Researcher: The target is an ankyrin repeat-containing protein from Moumouvirus.

Target sequence: MINEYEFKKYLVDAIRIDNINSAIELIKKHKYYNVALDTSIKENYIMLVKYLIINKYCSIDDAIIISLENLQMEIFSYLKKFVTDLKPLLNVVILNNNADSIIQIMEKIQDPYNFFY

Starting nanobody, numbered sequentially along the chain: QVQLVESGGGLVQPGGSLRLSCAASGFTFSKYVMNWYRQVPGQGLEWVTSISIEGNSIYADSVKGRFTVSRDNPKSTVSLQMNSLKPEDTGVYYCMAENLVRPYDEHWGQGTQVTVSS

Predicted starting complex, target first:
């Protein structure tokens, strides 16, 4: 049994060598689903995000919020197909972030192909 | 050669049912997430449902409670049971296989027409 810090470390290693089978085995064995979701989104590893969401291990709402807060627009674009109304989630993002971050997030929502500047 | 072949489409009256099937060959079916998409006239491609390699399924809000996806790994098939059909369900239905091990490894079927009309 490994703790969340060790789990995250091994999961990041698996993601960075693109070994999704090892990543999935780590998740199945240790079941730190929320750590796995946060890590996968921050590492921009959409295939593992898909795994977690399709198998119902993680909240779609949480995944959308994390994606927006980390400017992961490819992942956000995938996730938004599962929800009918984004307003409550955008409200959560607005309430929990500073003005500079909110401006950046809202600019990316309107122009998702502008990843720099 | 990778192949996905949809079948079971047709003309049905509102409130009716259809069962679509997608036969797969040329790849290890049990390692692929299977999806149904539809092309509705005048609208873009719309995701309908996904079923994981472990058999867990998720549905678009517009079809929840009416559609059921299932897979048969020994037969390399995915099926879509469509009940209580509405005119807005009219479209070309595509199955799509995606591999979680290889990013952007997607395979698409040719589609089957579903028409819901009086």
């Amino acid at each position: 049994m490994i703790n969340e810090y060790e789990f995250k470390k091994y999961l990041v290693d698996a993601i960075r060598i693109d070994n999704i089978n090892s990543a999935i085995e780590l998740i199945k064995k240790h079941k730190y689903y929320n750590v796995a979701l946060d890590t996968s989104i921050k590492e921009n590893y959409i295939m593992l995000v898909k795994y977690l969401i399709i198998n119902k291990y993680c909240s779609i709402d949480d995944a959308i919020i994390i994606s927006l807060e980390n400017l992961q627009m490819e992942i956000f674009s995938y996730l938004k197909k599962f929800v009918t109304d984004l307003k409550p989630l955008l409200n959560v993002v607005i309430l929990n972030n500073n003005a500079d971050s909110i401006i950046q997030i809202m600019e990316k929502i309107q122009d998702p192909y502008n990843f720099f500047y | 050669q990778v192949q996905l072949v949809e079948s079971g489409g047709g003309l049905v009256q509102p409130g009716g049912s259809l069962r679509l099937s997608c036969a797969a060959s040329g790849f290890t079916f049990s390692k692929y997430v299977m999806n149904w998409y539809r092309q509705v006239p005048g609208q873009g491609l719309e995701w309908v449902t996904s079923i994981s390699i472990e058999g867990n399924s998720i549905y678009a809000d517009s079809v929840k409670g009416r559609f059921t996806v299932s897979r048969d790994n020994p037969k390399s098939t995915v099926s879509l049971q469509m009940n209580s059909l509405k005119p807005e369900d009219t479209g070309v239905y595509y199955c799509m296989a995606e591999n979680l091990v290889r990013p952007y490894d997607e395979h698409w079927g040719q589609g089957t027409q579903v028409t819901v009309s009086s």

Modeller: Nothing here has been measured; the structures and all effects on binding are a model's predictions.

Researcher: What does S52D, in the nanobody's CDR2, do?

Modeller: Predicted affinity falls. The substitution turns a small polar residue into a charged one, but neither version docks reliably, so contacts offer no explanation. The starting design remains the reference for comparison.

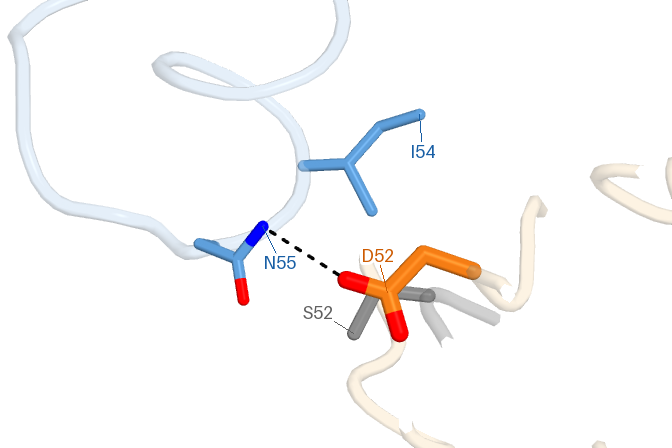
S52D near target I54 and N55, with the old side chain gray, the new one orange and target residues blue. Dashes in these pictures mark polar contacts in a single prediction; some don't hold up in repeat predictions, and the text doesn't count them.

Researcher: And L100R, in CDR3?

Modeller: It underperforms in silico and is dropped. A long, positive side chain replaces a hydrophobic one, with the binding position uncertain both before and after.

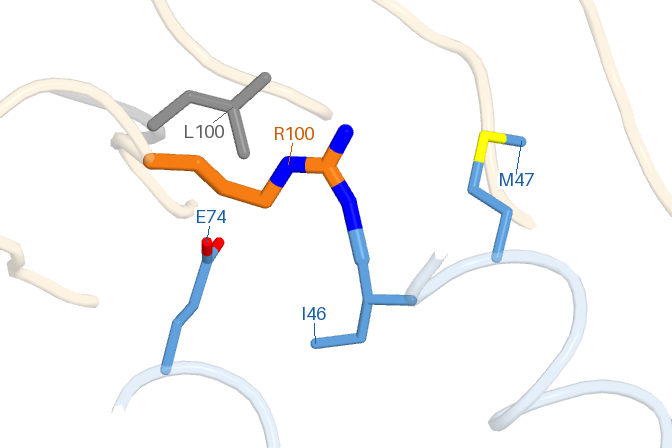
L100R with target I46, M47 and E74, the old binder overlaid on the new pose.

Researcher: What about E54Y in CDR2 together with L100N?

Modeller: Predicted binding is reduced, so the reference stands. An acid becomes aromatic and a leucine becomes polar, but without a dependable pose I cannot say which matters.

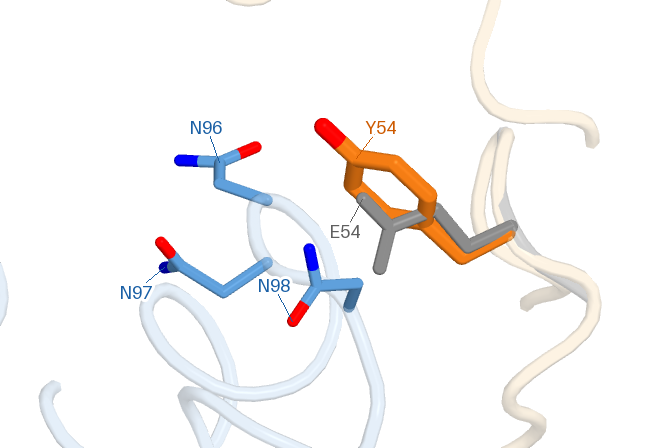
E54Y with target N96, N97 and N98, the old binder overlaid on the new pose.

Researcher: How do E54Q and N56Y, both in CDR2, fare?

Modeller: Predicted affinity is lower, and neither is kept. The pair removes a negative charge and adds a bulky ring. The complex is still too uncertain to interpret.

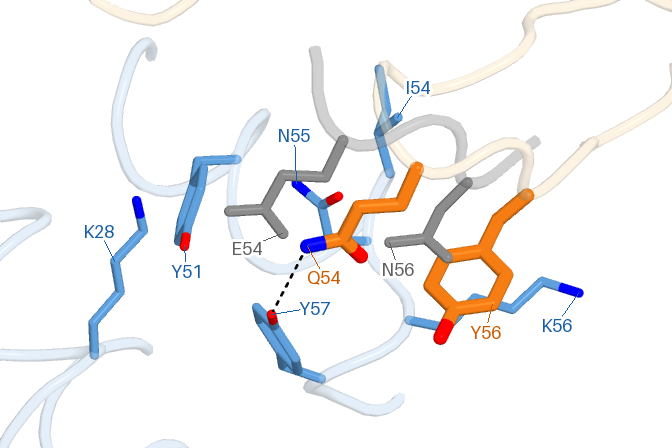
N56Y and E54Q with target K28, Y51, I54, N55, K56 and Y57.

Researcher: What happens with N56S and I58L in the same loop?

Modeller: Predicted binding is improved, and this becomes the reference. A well-defined pose now emerges. Binder S56 hydrogen-bonds to the backbone of target I54 and rests against target N55, while binder L58 lies against target I53, I54 and K56.

A short serine may let the loop approach the end of that target helix, and leucine, branching farther from the backbone than isoleucine, may fit its hydrophobic surface better. The substitutions arrive together, so neither can take sole credit.

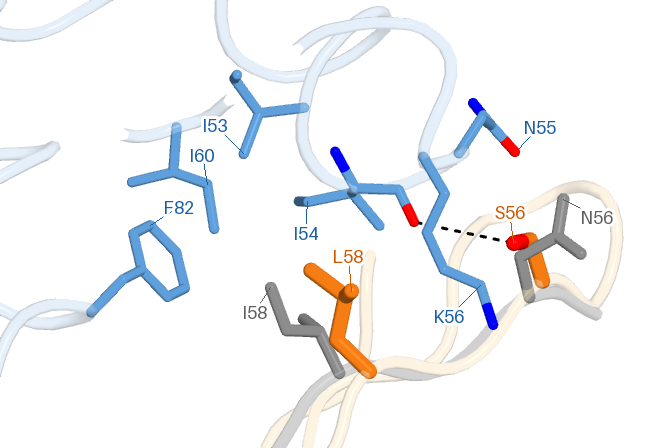
I58L and N56S with target I53, I54, N55, K56, I60 and F82.

Researcher: And I51V with L58A, also in CDR2?

Modeller: Predicted affinity falls sharply, so both are discarded. The pose becomes unreliable again. Binder I51 only grazes target I54 in the reference, whereas L58 covers target I53, I54 and K56. Losing the leucine's hydrophobic reach is the likelier cause, though this round does not isolate it.

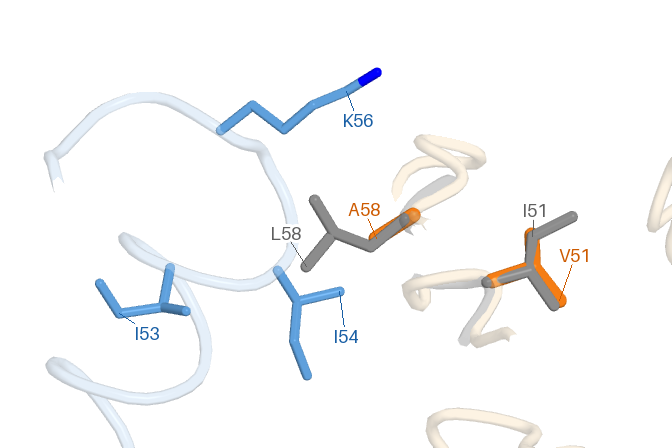
L58A and I51V with target I53, I54 and K56, the variant overlaid on the earlier pose.

Researcher: What does V101F do in CDR3?

Modeller: It outperforms the reference in silico and takes its place. The valine only brushes target M47, while the phenylalanine settles against target I20 and N21. The larger ring probably buries helix surface that valine cannot reach.

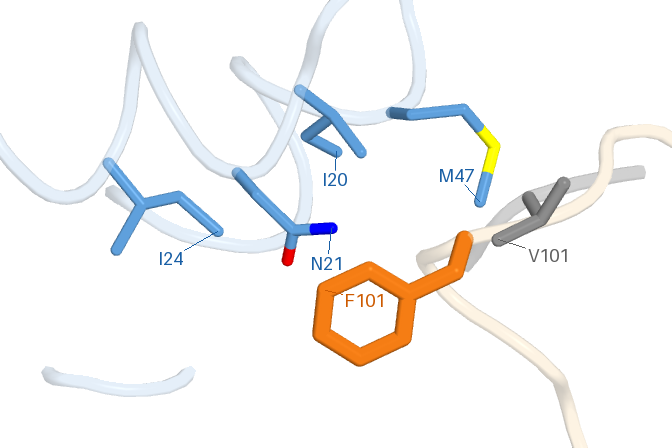
V101F with target I20, N21, I24 and M47.

Researcher: How about S56D with L58I, back in CDR2?

Modeller: Predicted binding is reduced, and the reference keeps S56 and L58. The aspartate loses serine's hydrogen bond to the target backbone and hardly meets target I54 and N55. That makes chemical sense, since a carboxylate cannot donate a hydrogen bond as a hydroxyl can.

The leucine, which in this reference also reaches target F82, gives way to an isoleucine that touches only target K56. Either loss could contribute, and the latter suggests that shape matters even between isomers.

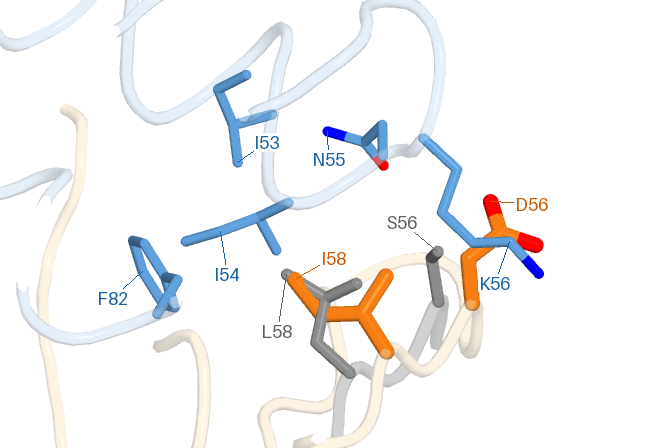
L58I and S56D with target I53, I54, N55, K56 and F82.

Researcher: What about N35S in CDR1 and Y104W in CDR3?

Modeller: The pair underperforms in silico and is not carried forward. Binder Y104 leans on target E74 and hydrogen-bonds to it; tryptophan, lacking that hydroxyl, makes no lasting contact. Serine at 35 also gives up a marginal touch on target K81.

Binder F101 gains contact with target I24, apparently without compensating. The lost tyrosine interaction is the more plausible cost, though it is not tested alone.

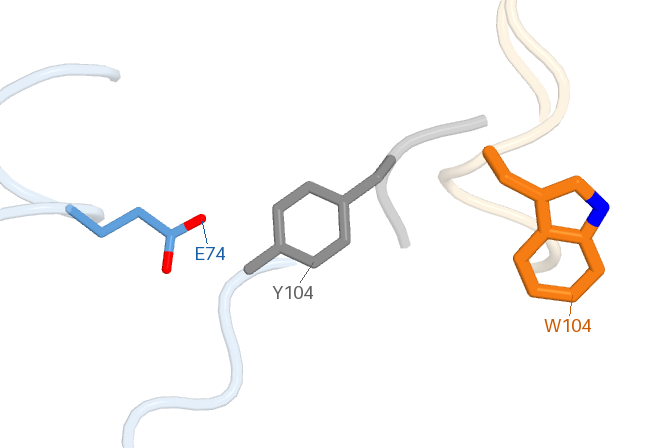
Y104W with target E74.

Researcher: And L58D by itself?

Modeller: Predicted affinity is much lower, so leucine stays. The nanobody no longer docks convincingly. In the reference, L58 nestles among target I53, I54, K56 and F82. Aspartate would bring a charge into largely hydrophobic surroundings, and the nearby lysine seems unable to offset that. This single substitution shows how much the modelled interface depends on position 58.

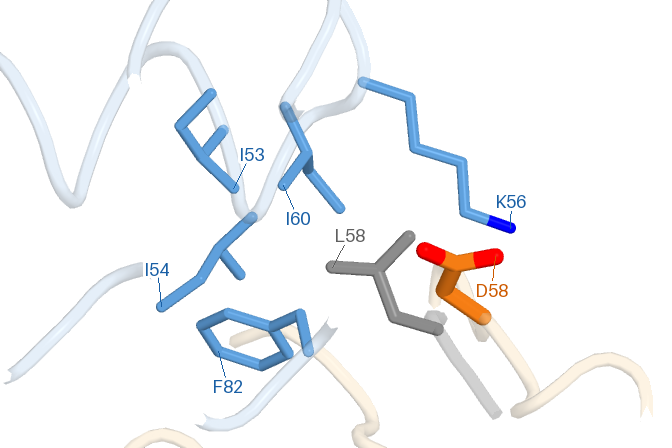
L58D with target I53, I54, K56, I60 and F82.

Researcher: What does P103E do in CDR3?

Modeller: Predicted binding is essentially unchanged, and the reference stands. Proline rests on target M47; glutamate rests on target I46 instead and brings its negative charge close to target E74. The new packing may roughly balance the lost contact and the repulsion.

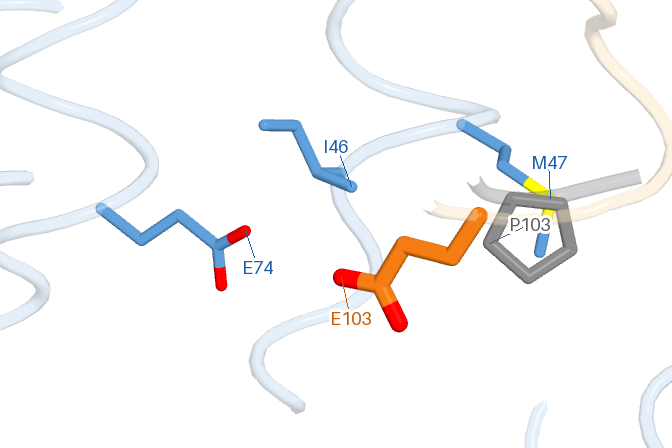
P103E with target I46, M47 and E74.

Researcher: How does S52L fare with L100D?

Modeller: Predicted affinity drops steeply, and both are rejected. No reliable pose remains. In the reference, binder S52 hydrogen-bonds to target N55, and binder L100 lies against target K50 and Y51. Leucine may crowd the first site, and aspartate may be costly to bury at the second, but their effects cannot be separated.

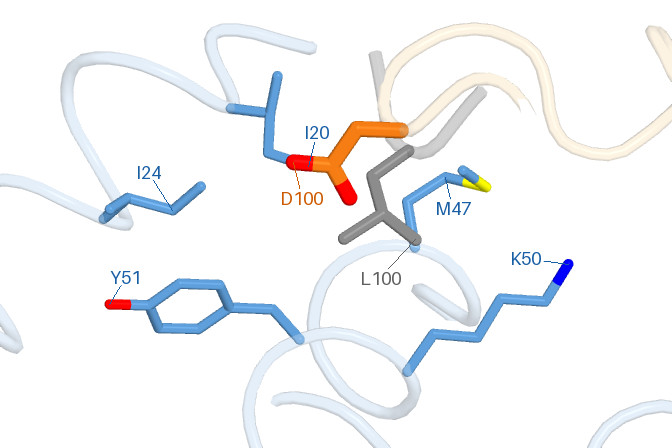
L100D with target I20, I24, M47, K50 and Y51, the variant overlaid on the earlier pose.

Researcher: What about K31N in CDR1, with L100A and P103E in CDR3?

Modeller: Predicted affinity rises substantially, and all three enter the reference. Binder position 31 has no persistent target contact either way. Alanine at 100 gives up leucine's packing against target K50 and Y51 and only skims target I20 and M47. Binder E103 now lies against target I46 as well as M47, still near the like-charged E74.

Elsewhere, binder S52 gains packing on target I54, while binder E98 loses its packing on target K50 and binder F101 its contact with target N21.

Researcher: Can one substitution account for that?

Modeller: Not with certainty, and the contacts do not readily explain so large a gain. P103E alone is neutral, which points to the other two or to the combination. A smaller residue at 100 may let the loops seat better, but L100A is never isolated.

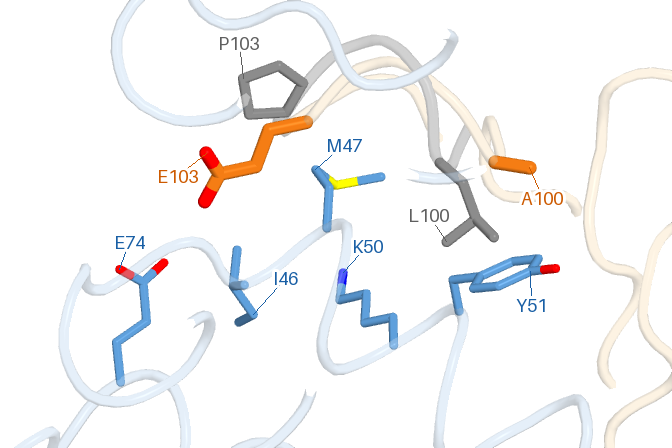
L100A and P103E with target I46, M47, K50, Y51 and E74.

Researcher: And A100G with F101R?

Modeller: This pair underperforms badly in silico, leaving the reference in place. The pose turns uncertain. Glycine removes alanine's light contact with target I20 and M47 and may loosen CDR3, while arginine puts a charge where phenylalanine sits against target I20. Either could contribute.

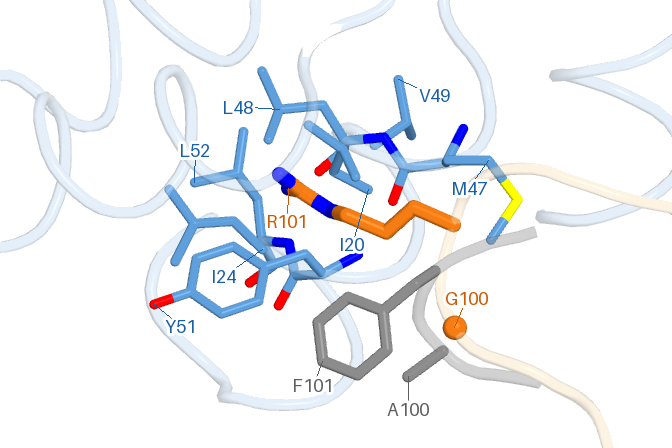
F101R and A100G with target I20, I24, M47, L48, V49, Y51 and L52, the variant overlaid on the earlier pose.

Researcher: What happens with S52G and E54R in CDR2?

Modeller: Predicted binding is greatly reduced, and neither is retained. Again the docking becomes unreliable. Binder E54 forms a salt bridge with target K28, so arginine would exchange attraction for repulsion. Glycine also removes serine's packing on target I54 and its hydrogen bond to target N55. The charge reversal is a natural suspect, but the glycine may share the blame.

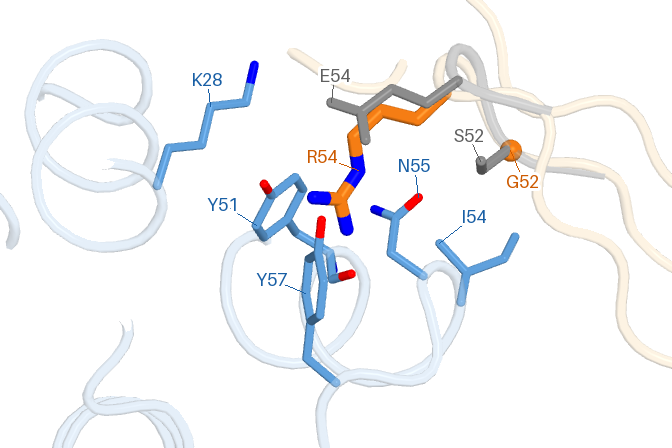
E54R and S52G with target K28, Y51, I54, N55 and Y57, the variant overlaid on the earlier pose.

Researcher: How about S57T in CDR2, with F101R and E103P?

Modeller: Predicted affinity is lower, so the reference holds. Binder T57 keeps the hydrogen bond to target K56, as expected for one made through the backbone. Binder R101 lies along target I20 and I24 and hydrogen-bonds to target N21. Proline at 103 retains target M47 but loses I46.

Arginine's added contacts may not repay the cost of burying it, although the other substitutions could be responsible. Since R101 docks here, it need not destroy the pose, which casts some suspicion on its earlier partner, A100G.

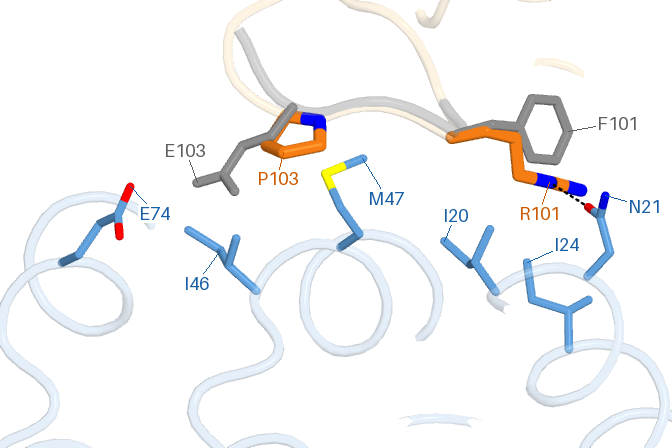
F101R and E103P with target I20, N21, I24, I46, M47 and E74.

Researcher: And S52A alone?

Modeller: Predicted affinity is about the same, and the reference keeps serine. Alanine still sits against target I54 but cannot hydrogen-bond to target N55. That bond therefore looks dispensable, and a small side chain that packs seems to suffice.

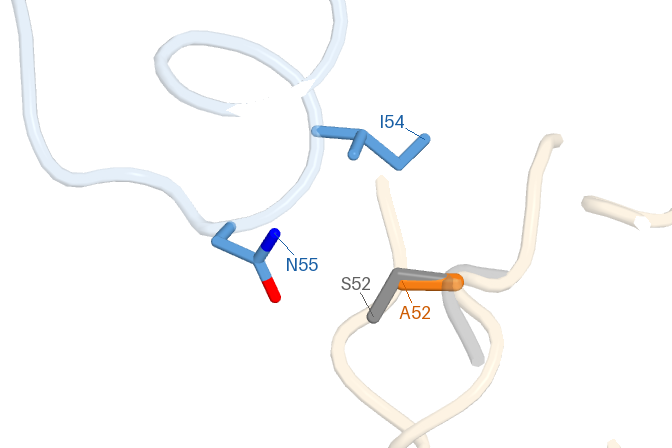
S52A with target I54 and N55.

Researcher: What do S52P, S56L and L58F do together?

Modeller: Predicted affinity falls a long way, and none is adopted. The model finds no convincing pose. Proline constrains the CDR2 backbone, leucine cannot make serine's hydrogen bond to the backbone of target I54, and phenylalanine may be too bulky beside target I53, I54, K56 and F82. Any of these could disturb the fit.

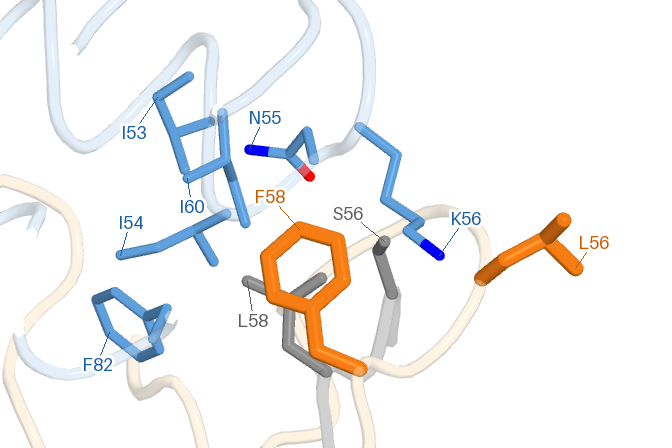
L58F and S56L with target I53, I54, N55, K56, I60 and F82.

Researcher: Which design is best overall?

Modeller: The one carrying K31N, N56S, I58L, L100A, V101F and P103E. Its predicted affinity is far higher than the starting design's, and its interface is modelled with confidence.

Final sequence: QVQLVESGGGLVQPGGSLRLSCAASGFTFSNYVMNWYRQVPGQGLEWVTSISIEGSSLYADSVKGRFTVSRDNPKSTVSLQMNSLKPEDTGVYYCMAENAFREYDEHWGQGTQVTVSS

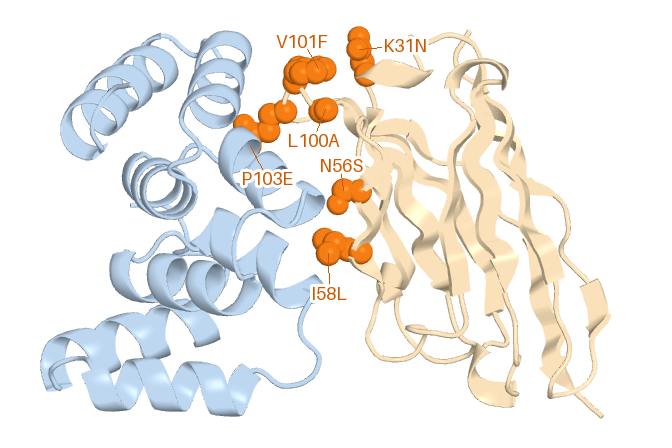
The final complex, with the target pale blue, the binder pale orange and side chains differing from the start as orange spheres.

Researcher: What does this target want from a binder?

Modeller: The predictions favor close packing around target I54. Binder V33, S50 and S52 sit against it, S56 hydrogen-bonds to its backbone, and L58 covers it along with target I53, K56 and F82. Leucine suits 58, serine suits 56, and either serine or alanine suits 52.

In CDR3, they favor phenylalanine at 101 against target I20 and, less certainly, alanine at 100 with glutamate at 103 against target I46 and M47.

Polar contacts complete the modelled interface. Binder E54 and E98 form salt bridges with target K28 and K50, and binder Y104 hydrogen-bonds to target E74. From the framework, Y37 and D61 hydrogen-bond to target K81 and T84 respectively, and W47 rests on target K81 and F82, though these framework positions are never varied.

The clearest thing to avoid is aspartate at 58. Mostly from combined substitutions, the predictions also disfavor shrinking or enlarging L58, bulk or charge at 52 and 56, removing the acid at 54, glycine or charge at 100, and replacing Y104 with tryptophan.